# Tuning an antibody Fv against a LysR family regulator

The target is a LysR family transcriptional regulator from Enterobacteriaceae, possibly just one domain of it.

Target sequence: MSAQDRQTLSLPSLRNLQAFIAVANALSIHQAAEQLNVTPSAVSHQIASLESWMGKKLFIRSGKGVQLTPTGEKYLREVSAAMSAIGRATDQIVKEKDNAVLRVHSSPTFGSSCL

Starting Fv, numbered sequentially along each chain: VH: QVQLQQPGAELVKPGASVKLSCKASGYFDYFYNMHWVKQRPGRGLEWIGRILPLNNNTKYNEKFKSKATLTVDKPSSTAYMQLSSLTSEDSAVYYCARLVRLGKVHYEYWGQGTTLTVSS VL: QAVVTQESALTTSPGETVTLTCRSSTGALADGGYVNWVQEKPDHLFTGLIGGTGKRFPGVPARFSGSLIGDKAALTITGAQTEDEAIYFCALIYNNLYVFGGGTKLTVL

A model of the two together, with the target as the first chain:
């Protein structure tokens, strides 16, 4: 896949991005899995899938645990804010009451309302 | 940039419930846990629990599991802790705290605390 | 269930090096547990110092360092200053639970 094709592709999976952010914040796959209500193996798979899709390592996994690469740190800064903004926008829409209906009623010299 | 705003004091009667608030100023990242901590005079700190705004996942210290309920109102960037069936043992200063990432590093922010007094 | 123990009080002098310790029950720090250090100054002023046992938070003076010494976490203040007089708490994070120590009152005379 060329660099140009990669630039025109859609975003990575939102589920994989959530896993990335959770692991980055916790520096622990197991702790992130608990916080996301999924298994550690699912989180590991989601991270591996994201790294494969990007062609970049975002974490260093060593005997000392999980740490971000410099690329991972740059990516986290940008995507954490974006994901939270999407969440806020969604929550605001879901919280709104669906009780506003525009109804147009004609005067007695007009017919029935429409719209 | 990020500050945690808590009311300075609350006075309540035994047997009542209270809902303490913690408002984050500025941007509220849903991916950082909000923690709650109790401090009594002459005593250390006790961790009550934490909540992840992303999905409302909670974890409690077993000691407080029947006493405290943690919630978040994401649009207002406000976390809440409800304490039920108040007794004099609940009189304490209660803090909210969160670990927030800014750039390459993590920060730990603490609110200034709410002094809760349970008195007849 | 981890029990976290700290010195109740320590006294030092300006310019001295002092080390505060934080001991968990056997095995926690060797089994993936870690410690955060927080400073309490008068009027409920809490400031995070160290996270992940050894990582200094931004803005924290370089004289503060965290380490693991044997089975204990340590907060070392190299060249203590009078403004470092405070209560220092460690918090053990283990199995997604947080346990605070009793706090160490540091006096700088």
């Amino acid at each position: 896949m060329s660099a140009q094709d990669r630039q025109t592709l859609s975003l990575p999976s939102l589920r994989n991005l959530q896993a990335f952010i959770a692991v980055a914040n916790a520096l622990s796959i197991h702790q992130a899995a608990e916080q996301l209500n999924v298994t550690p193996s699912a989180v590991s798979h989601q991270i591996a899938s994201l790294e494969s899709w990007m062609g970049k390592k975002l974490f260093i996994r060593s005997g000392k645990g999980v740490q971000l690469t410099p690329t991972g740190e740059k990516y986290l800064r940008e995507v954490s804010a974006a994901m939270s903004a999407i969440g806020r926008a969604t929550d605001q829409i879901v919280k709104e009451k669906d009780n506003a209906v525009l109804r147009v009623h004609s005067s007695p010299t007009f017919g029935s309302s429409c719209l | 940039q990020v500050q945690l705003q808590q009311p300075g004091a609350e006075l309540v009667k035994p047997g009542a419930s209270v809902k303490l608030s913690c408002k984050a100023s500025g941007y509220f990242d849903y991916f950082y846990n909000m923690h709650w901590v109790k401090q009594r005079p002459g005593r250390g700190l006790e961790w009550i629990g934490r909540i992840l705004p992303l999905n409302n996942n909670t974890k409690y210290n077993e000691k407080f599991k029947s006493k405290a309920t943690l919630t978040v109102d994401k649009p207002s960037s406000t976390a809440y802790m409800q304490l039920s069936s108040l007794t004099s043992e609940d009189s304490a200063v209660y803090y909210c705290a969160r670990l927030v990432r800014l750039g390459k590093v993590h920060y730990e922010y603490w609110g200034q605390g709410t002094t809760l007094t349970v008195s007849s | 269930q981890a029990v976290v123990t700290q010195e109740s009080a320590l006294t030092t002098s300006p310019g001295e090096t002092v080390t505060l310790t934080c001991r968990s029950s056997t095995g926690a720090l060797a089994d993936g547990g870690y410690v955060n250090w927080v400073q309490e100054k008068p009027d409920h002023l809490f400031t995070g110092l160290i996270g992940g046992t050894g990582k200094r938070f931004p803005g924290v003076p370089a004289r503060f360092s965290g380490s693991l010494i044997g089975d204990k976490a340590a907060l070392t203040i190299t060249g203590a200053q009078t403004e470092d007089e405070a209560i220092y708490f460690c918090a053990l994070i283990y199995n997604n639970l947080y346990v605070f120590g009793g706090g160490t009152k540091l006096t700088v005379l």

Every structure and outcome here is a computer prediction, and no binding has been measured.

## Round 1: heavy-chain position 27

Substituting Y to W at heavy-chain position 27, in CDR-H1, leaves predicted binding about the same. The tyrosine lies against the target's helical A81 and S84, hydrogen bonding to the A81 backbone and to S84. Tryptophan only grazes S84, A85 and R88, and heavy-chain D73 loses its salt bridge to target K95. Heavy-chain Y30 moves from target R88 to D91, which may partly compensate. The starting design remains the running best.

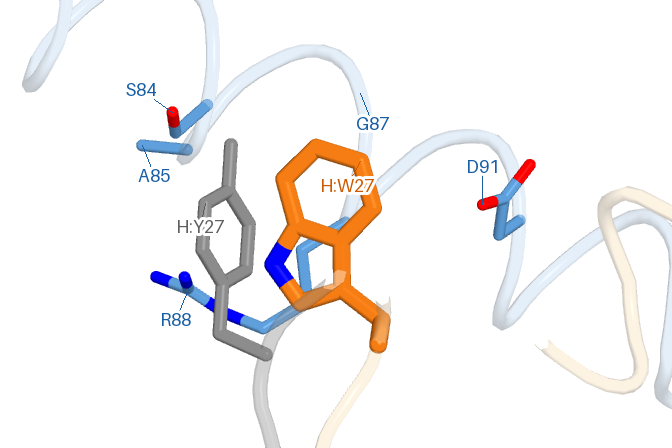
Heavy-chain Y to W at position 27 near target S84, A85 and R88, with the old binder overlaid on the new pose, the old side chain gray, the new one orange and target residues blue. Each close-up shows one of several predicted models, with close polar atoms joined by dashes; the text goes by what most predictions agree on, which may be fewer bonds.

## Round 2: heavy-chain position 102 and light-chain position 93

L to N at heavy-chain position 102 (CDR-H3) and I to Q at light-chain position 93 (CDR-L3) together give a large predicted gain. Neither old side chain has a steady target contact. The new asparagine just brushes target L68, and the glutamine finds no lasting partner.

More changes nearby, as heavy-chain R101 gains hydrogen bonds to the target's A26 backbone and Q31. Replacing greasy side chains with amides may help the loops settle, but this round cannot divide the credit. Both substitutions enter the running best.

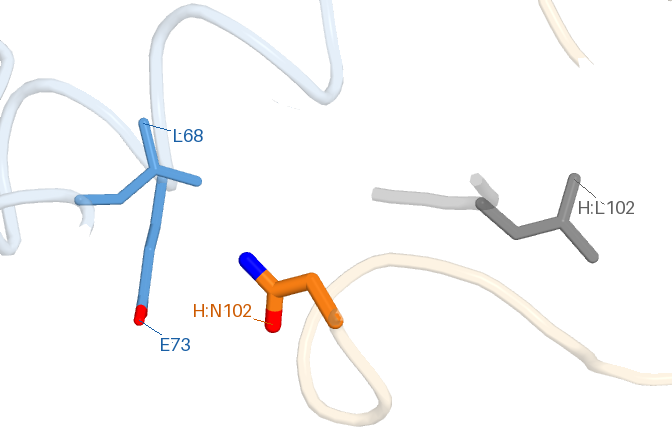
Heavy-chain L to N at position 102 with target L68 and E73, the old binder overlaid on the new pose.

## Round 3: heavy-chain position 28

With F to I at heavy-chain position 28, the design is a poorer predicted binder. This CDR-H1 phenylalanine only skims target S84 and R88, and isoleucine only skims D91. Farther away, heavy-chain R101 leaves target A26, L27 and Q31 for L76. The ring may help shape its loop and so position the Fv, though its own contacts cannot explain the result. F28 stays.

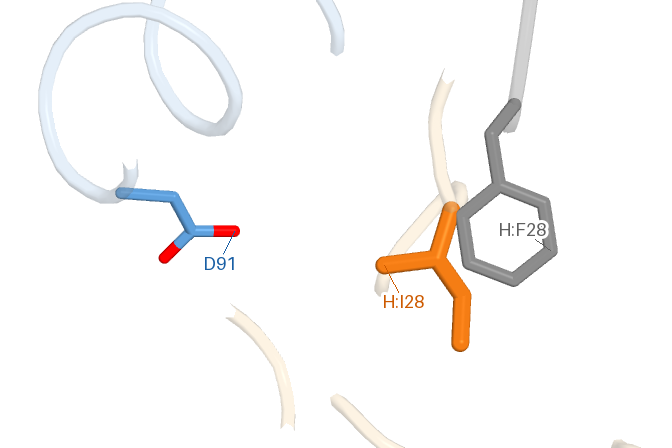
Heavy-chain F to I at position 28, beside target D91.

## Round 4: heavy-chain position 29

D to G at heavy-chain position 29 brings a predicted loss. The CDR-H1 aspartate hydrogen bonds to target S80 and S84, a helical turn apart, where its carboxylate is a natural acceptor for the serine hydroxyls. Glycine has no side chain to offer them and may also loosen the loop. Heavy-chain R101 loses its bonds to target A26 and Q31 as well. The running best is unchanged.

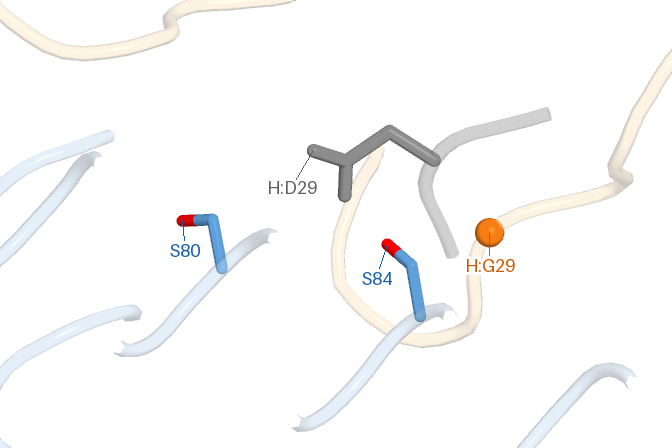
Heavy-chain D to G at position 29, with target S80 and S84.

## Round 5: heavy-chain position 29

D to S at heavy-chain position 29 also makes a poorer predicted binder. Serine keeps the hydrogen bond to target S84 but misses S80, and heavy-chain Y27 comes away from target R88. Together with the glycine result, this suggests that the site needs aspartate's ability to span the target's serines. D29 is retained.

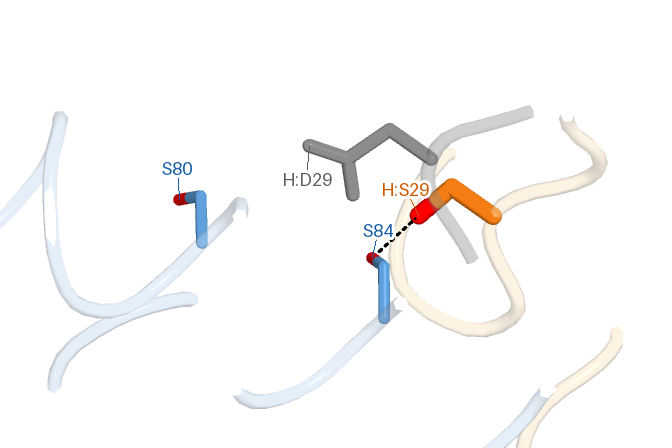
Heavy-chain D to S at position 29, with target S80 and S84.

## Round 6: heavy-chain positions 27 and 59

Pairing Y to K at heavy-chain position 27 with K to R at heavy-chain position 59 produces a predicted loss. In CDR-H2, arginine preserves the salt bridge that lysine makes with target E34. At position 27, the tyrosine's hydrogen bonds to the target's S80 and A81 backbone disappear, along with its packing on A81 and S84. The new lysine rests only against R88, another positive charge.

Heavy-chain R101 also loses its bonds to target A26 and Q31. Charge repulsion at position 27 is a plausible cause, but neither substitution is tested alone. Neither is kept.

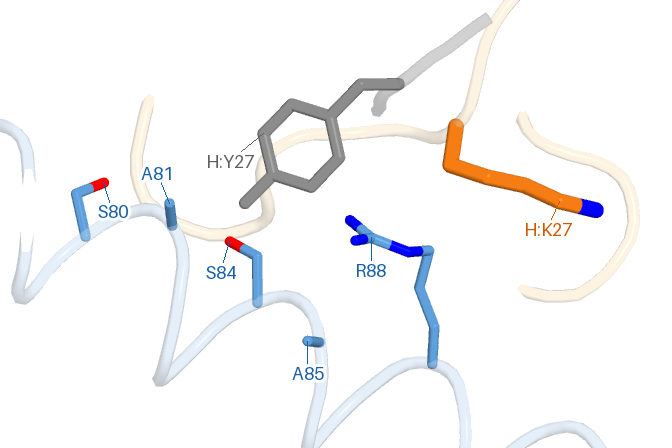
Heavy-chain Y to K at position 27, with target S80, A81, S84 and R88.

## Round 7: heavy-chain position 54

A predicted loss follows L to I at heavy-chain position 54, in CDR-H2. Leucine rests on the target's helical Q18, which isoleucine scarcely reaches. The residues are the same size, but isoleucine branches closer to the backbone, so shape is the likely issue. Heavy-chain R101 loses its bond to target Q31, and a restored salt bridge from heavy-chain D73 to target K95 does not make up the difference. L54 stays.

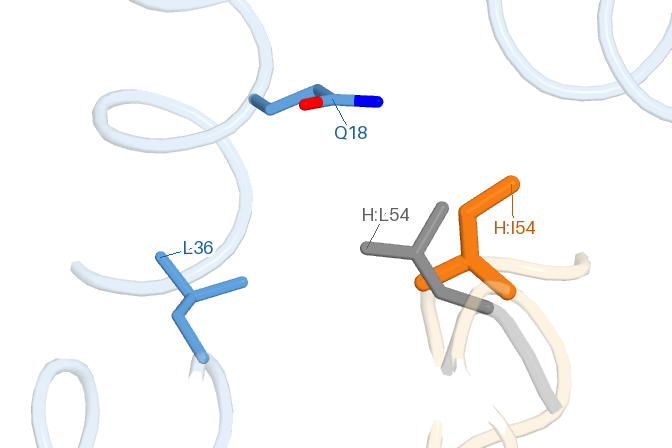
Heavy-chain L to I at position 54, near target Q18 and L36.

## Round 8: heavy-chain position 31

F to Q at heavy-chain position 31 makes a far poorer predicted binder. This CDR-H1 ring nestles against target Q18, I21 and M83, while its backbone hydrogen bonds to N25. Glutamine keeps only the I21 contact. A flexible, polar side chain is probably a poor cover for this largely hydrophobic patch, where residues from separate target helices meet. The running best keeps F31.

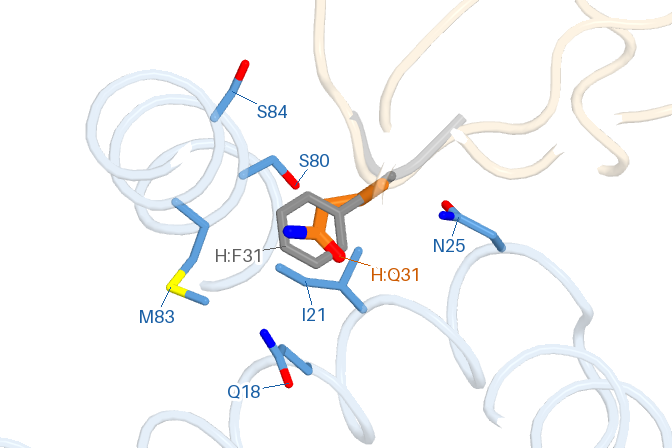
Heavy-chain F to Q at position 31, among target Q18, I21, N25 and M83.

## Round 9: heavy-chain position 103

Changing G to S at heavy-chain position 103 yields a predicted gain. Neither residue makes steady contact with the target. Elsewhere, light-chain Q93 takes over from heavy-chain R101 in hydrogen bonding to target Q31. Serine allows fewer backbone conformations than glycine and may steady CDR-H3, but the contacts alone do not explain the gain. S103 joins the running best.

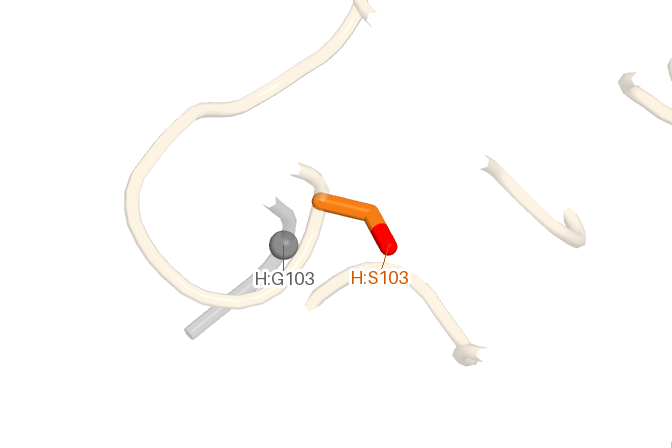
Heavy-chain G to S at position 103, with no target residue close enough to draw.

## Round 10: heavy-chain position 27

Y to F at heavy-chain position 27 makes no clear difference to predicted binding. Removing the hydroxyl costs the hydrogen bonds to target S84 and the S80 and A81 backbone, and the R88 contact goes too. The ring still lies on A81 and S84. Those polar bonds seem to add little, perhaps because water can serve the same groups. Y27 remains.

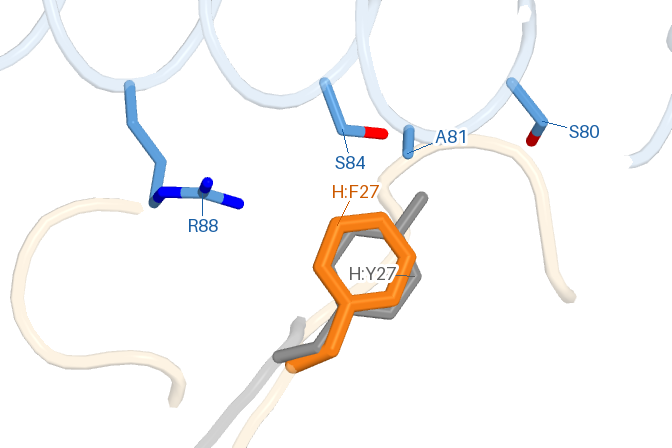
Heavy-chain Y to F at position 27, with target S80, A81, S84 and R88.

## Round 11: light-chain position 31

Predicted binding holds level with D to N at light-chain position 31, in CDR-L1. Aspartate forms a salt bridge with K64 in a target loop, whereas neutral asparagine makes no steady contact. Exposed salt bridges often contribute little, and new packing between heavy-chain N102 and target N25 may offset this one. The substitution is not carried forward.

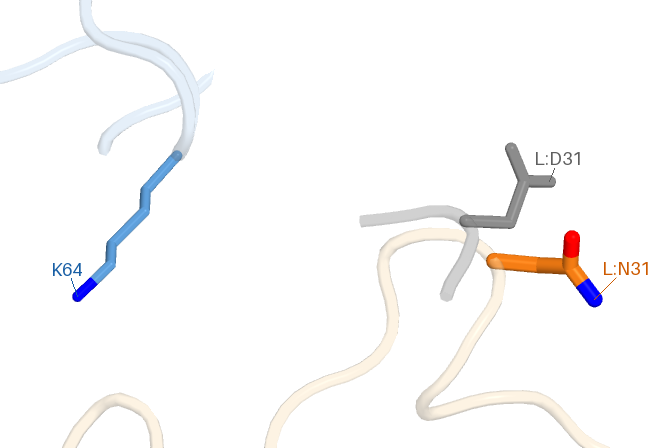
Light-chain D to N at position 31, near target K64.

## Round 12: heavy-chain positions 28 and 101

F to G at heavy-chain position 28, combined with R to K at heavy-chain position 101, causes a large predicted loss. The backbone hydrogen bond from position 28 to target R88 vanishes. In CDR-H3, lysine bonds to target Q31 in place of arginine's contacts with A26 and L27.

The whole pose shifts, pulling heavy-chain Y27, F31 and Y32 out of their respective interactions with target S84, Q18 and N25. A loosened CDR-H1 would fit round 3, although either substitution could contribute. Both are dropped.

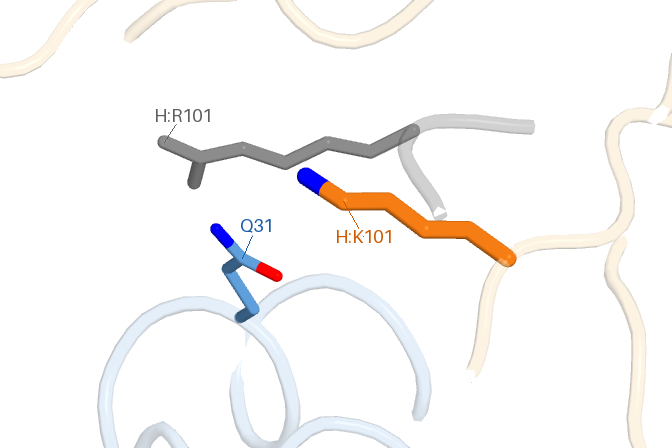
Heavy-chain R to K at position 101 with target Q31, the old binder overlaid on the new pose.

## Round 13: heavy-chain position 52

The design with L to A at heavy-chain position 52 is a much poorer predicted binder. Alanine still touches target Q35, as leucine does, but its surroundings suffer. Heavy-chain L54 leaves target Q18, and light-chain N96 loses hydrogen bonds to Q35 and the Q31 backbone. Leucine's bulk in CDR-H2 probably supports the fit of this whole region. L52 stays.

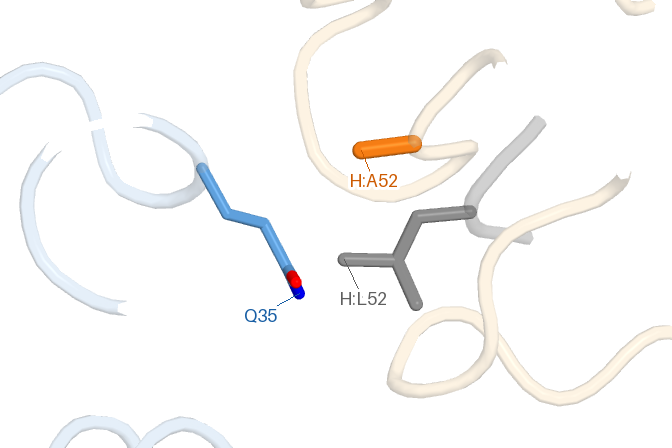
Heavy-chain L to A at position 52, beside target Q35.

## Round 14: light-chain position 93

Q to L at light-chain position 93 gives neither a predicted gain nor a loss. Leucine cannot make glutamine's hydrogen bond to target Q31 and finds no other steady contact, so that bond appears dispensable. Tolerance of a greasy residue here hints that heavy-chain N102 matters more to the round 2 gain, though leucine is not the original isoleucine. Q93 remains in the running best.

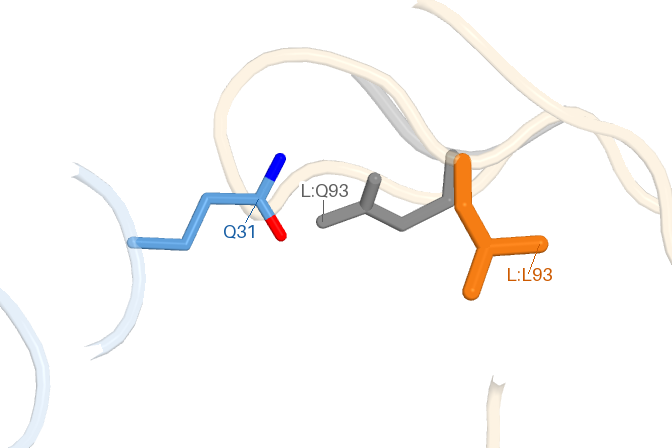
Light-chain Q to L at position 93, near target Q31.

## Round 15: heavy-chain position 101

R to V at heavy-chain position 101 makes a better predicted binder. Arginine hydrogen bonds to the target's A26 backbone and leans on L27. Valine gives up the bond and packs against both of these nonpolar residues, where a helix runs into a loop.

Its heavy-chain neighbors V100 and N102 now rest on target N25, displacing heavy-chain Y32, and N102 adds a backbone-to-backbone hydrogen bond there. A compact side chain seems to let CDR-H3 sit closer than a long, charged one does. V101 is carried forward.

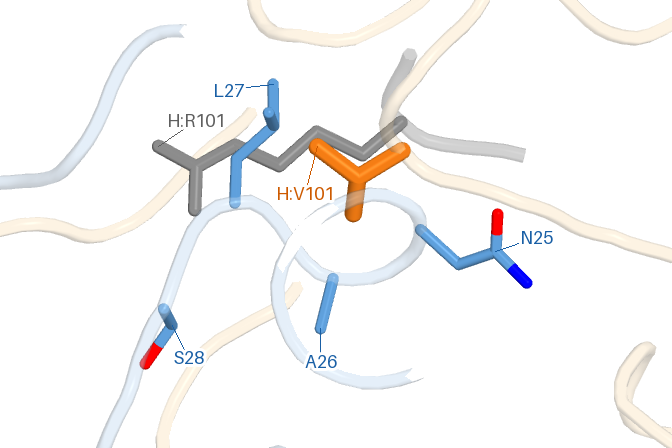
Heavy-chain R to V at position 101, with target N25, A26 and L27.

## Round 16: heavy-chain position 27 and light-chain position 95

Y to E at heavy-chain position 27 and N to A at light-chain position 95 leave predicted binding essentially unchanged. Glutamate trades the ring's packing on target A81 and S84 for a salt bridge with R88, and heavy-chain K74 gains one with target D91. In CDR-L3, asparagine and alanine alike only graze target Q31 and E34. Charge pairing may compensate for the lost packing, though the substitutions are not separated. Neither is adopted.

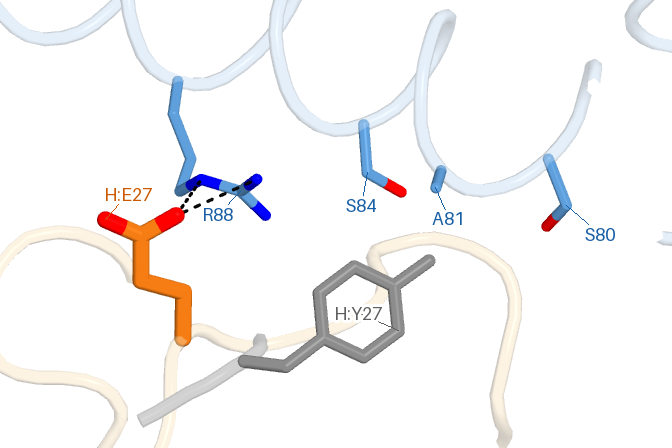
Heavy-chain Y to E at position 27, with target A81, S84 and R88.

## What this target wants

The best design overall comes from round 15 and is a far better predicted binder than the start, with a confidently modelled interface. It carries R to V at position 101, L to N at position 102 and G to S at position 103 in the heavy chain, plus I to Q at light-chain position 93.

Final Fv: VH: QVQLQQPGAELVKPGASVKLSCKASGYFDYFYNMHWVKQRPGRGLEWIGRILPLNNNTKYNEKFKSKATLTVDKPSSTAYMQLSSLTSEDSAVYYCARLVVNSKVHYEYWGQGTTLTVSS VL: QAVVTQESALTTSPGETVTLTCRSSTGALADGGYVNWVQEKPDHLFTGLIGGTGKRFPGVPARFSGSLIGDKAALTITGAQTEDEAIYFCALQYNNLYVFGGGTKLTVL

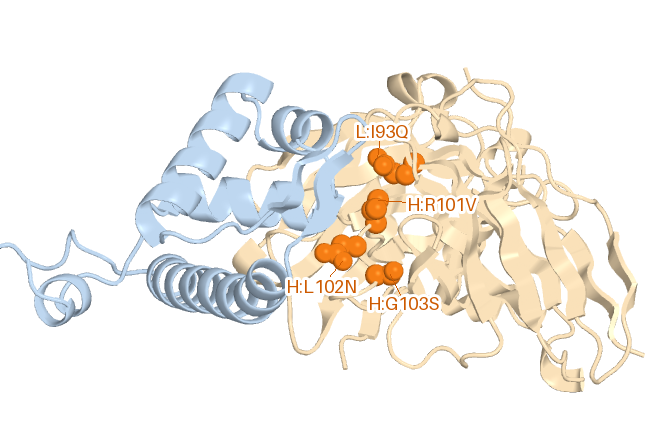
The final complex, with the target pale blue, the binder pale orange and side chains that differ from the start shown as orange spheres.

In the heavy chain, the predictions favor an aromatic F31 against target Q18, I21 and M83, and the D29 carboxylate between S80 and S84. They favor leucines at heavy-chain positions 52 and 54, against target Q35 and Q18. For CDR-H3, they favor a compact, nonpolar V101 on target A26 and L27, followed by N102 beside A24 and N25, then S103.

The final model also has heavy-chain N55, N57 and K59 and light-chain N96 making polar contacts across target Q31 to N37, although the rounds do not isolate their value. Heavy-chain position 27 accepts other aromatics, and light-chain positions 31 and 93 can give up their polar contacts with little predicted cost.

The heavy-chain changes to avoid, by these predictions, are a polar replacement for F31, shrinking D29 or L52, isoleucine at position 54 and removing the F28 ring. Lysine at position 27, next to target R88, is also suspect, though it appears only in a pair.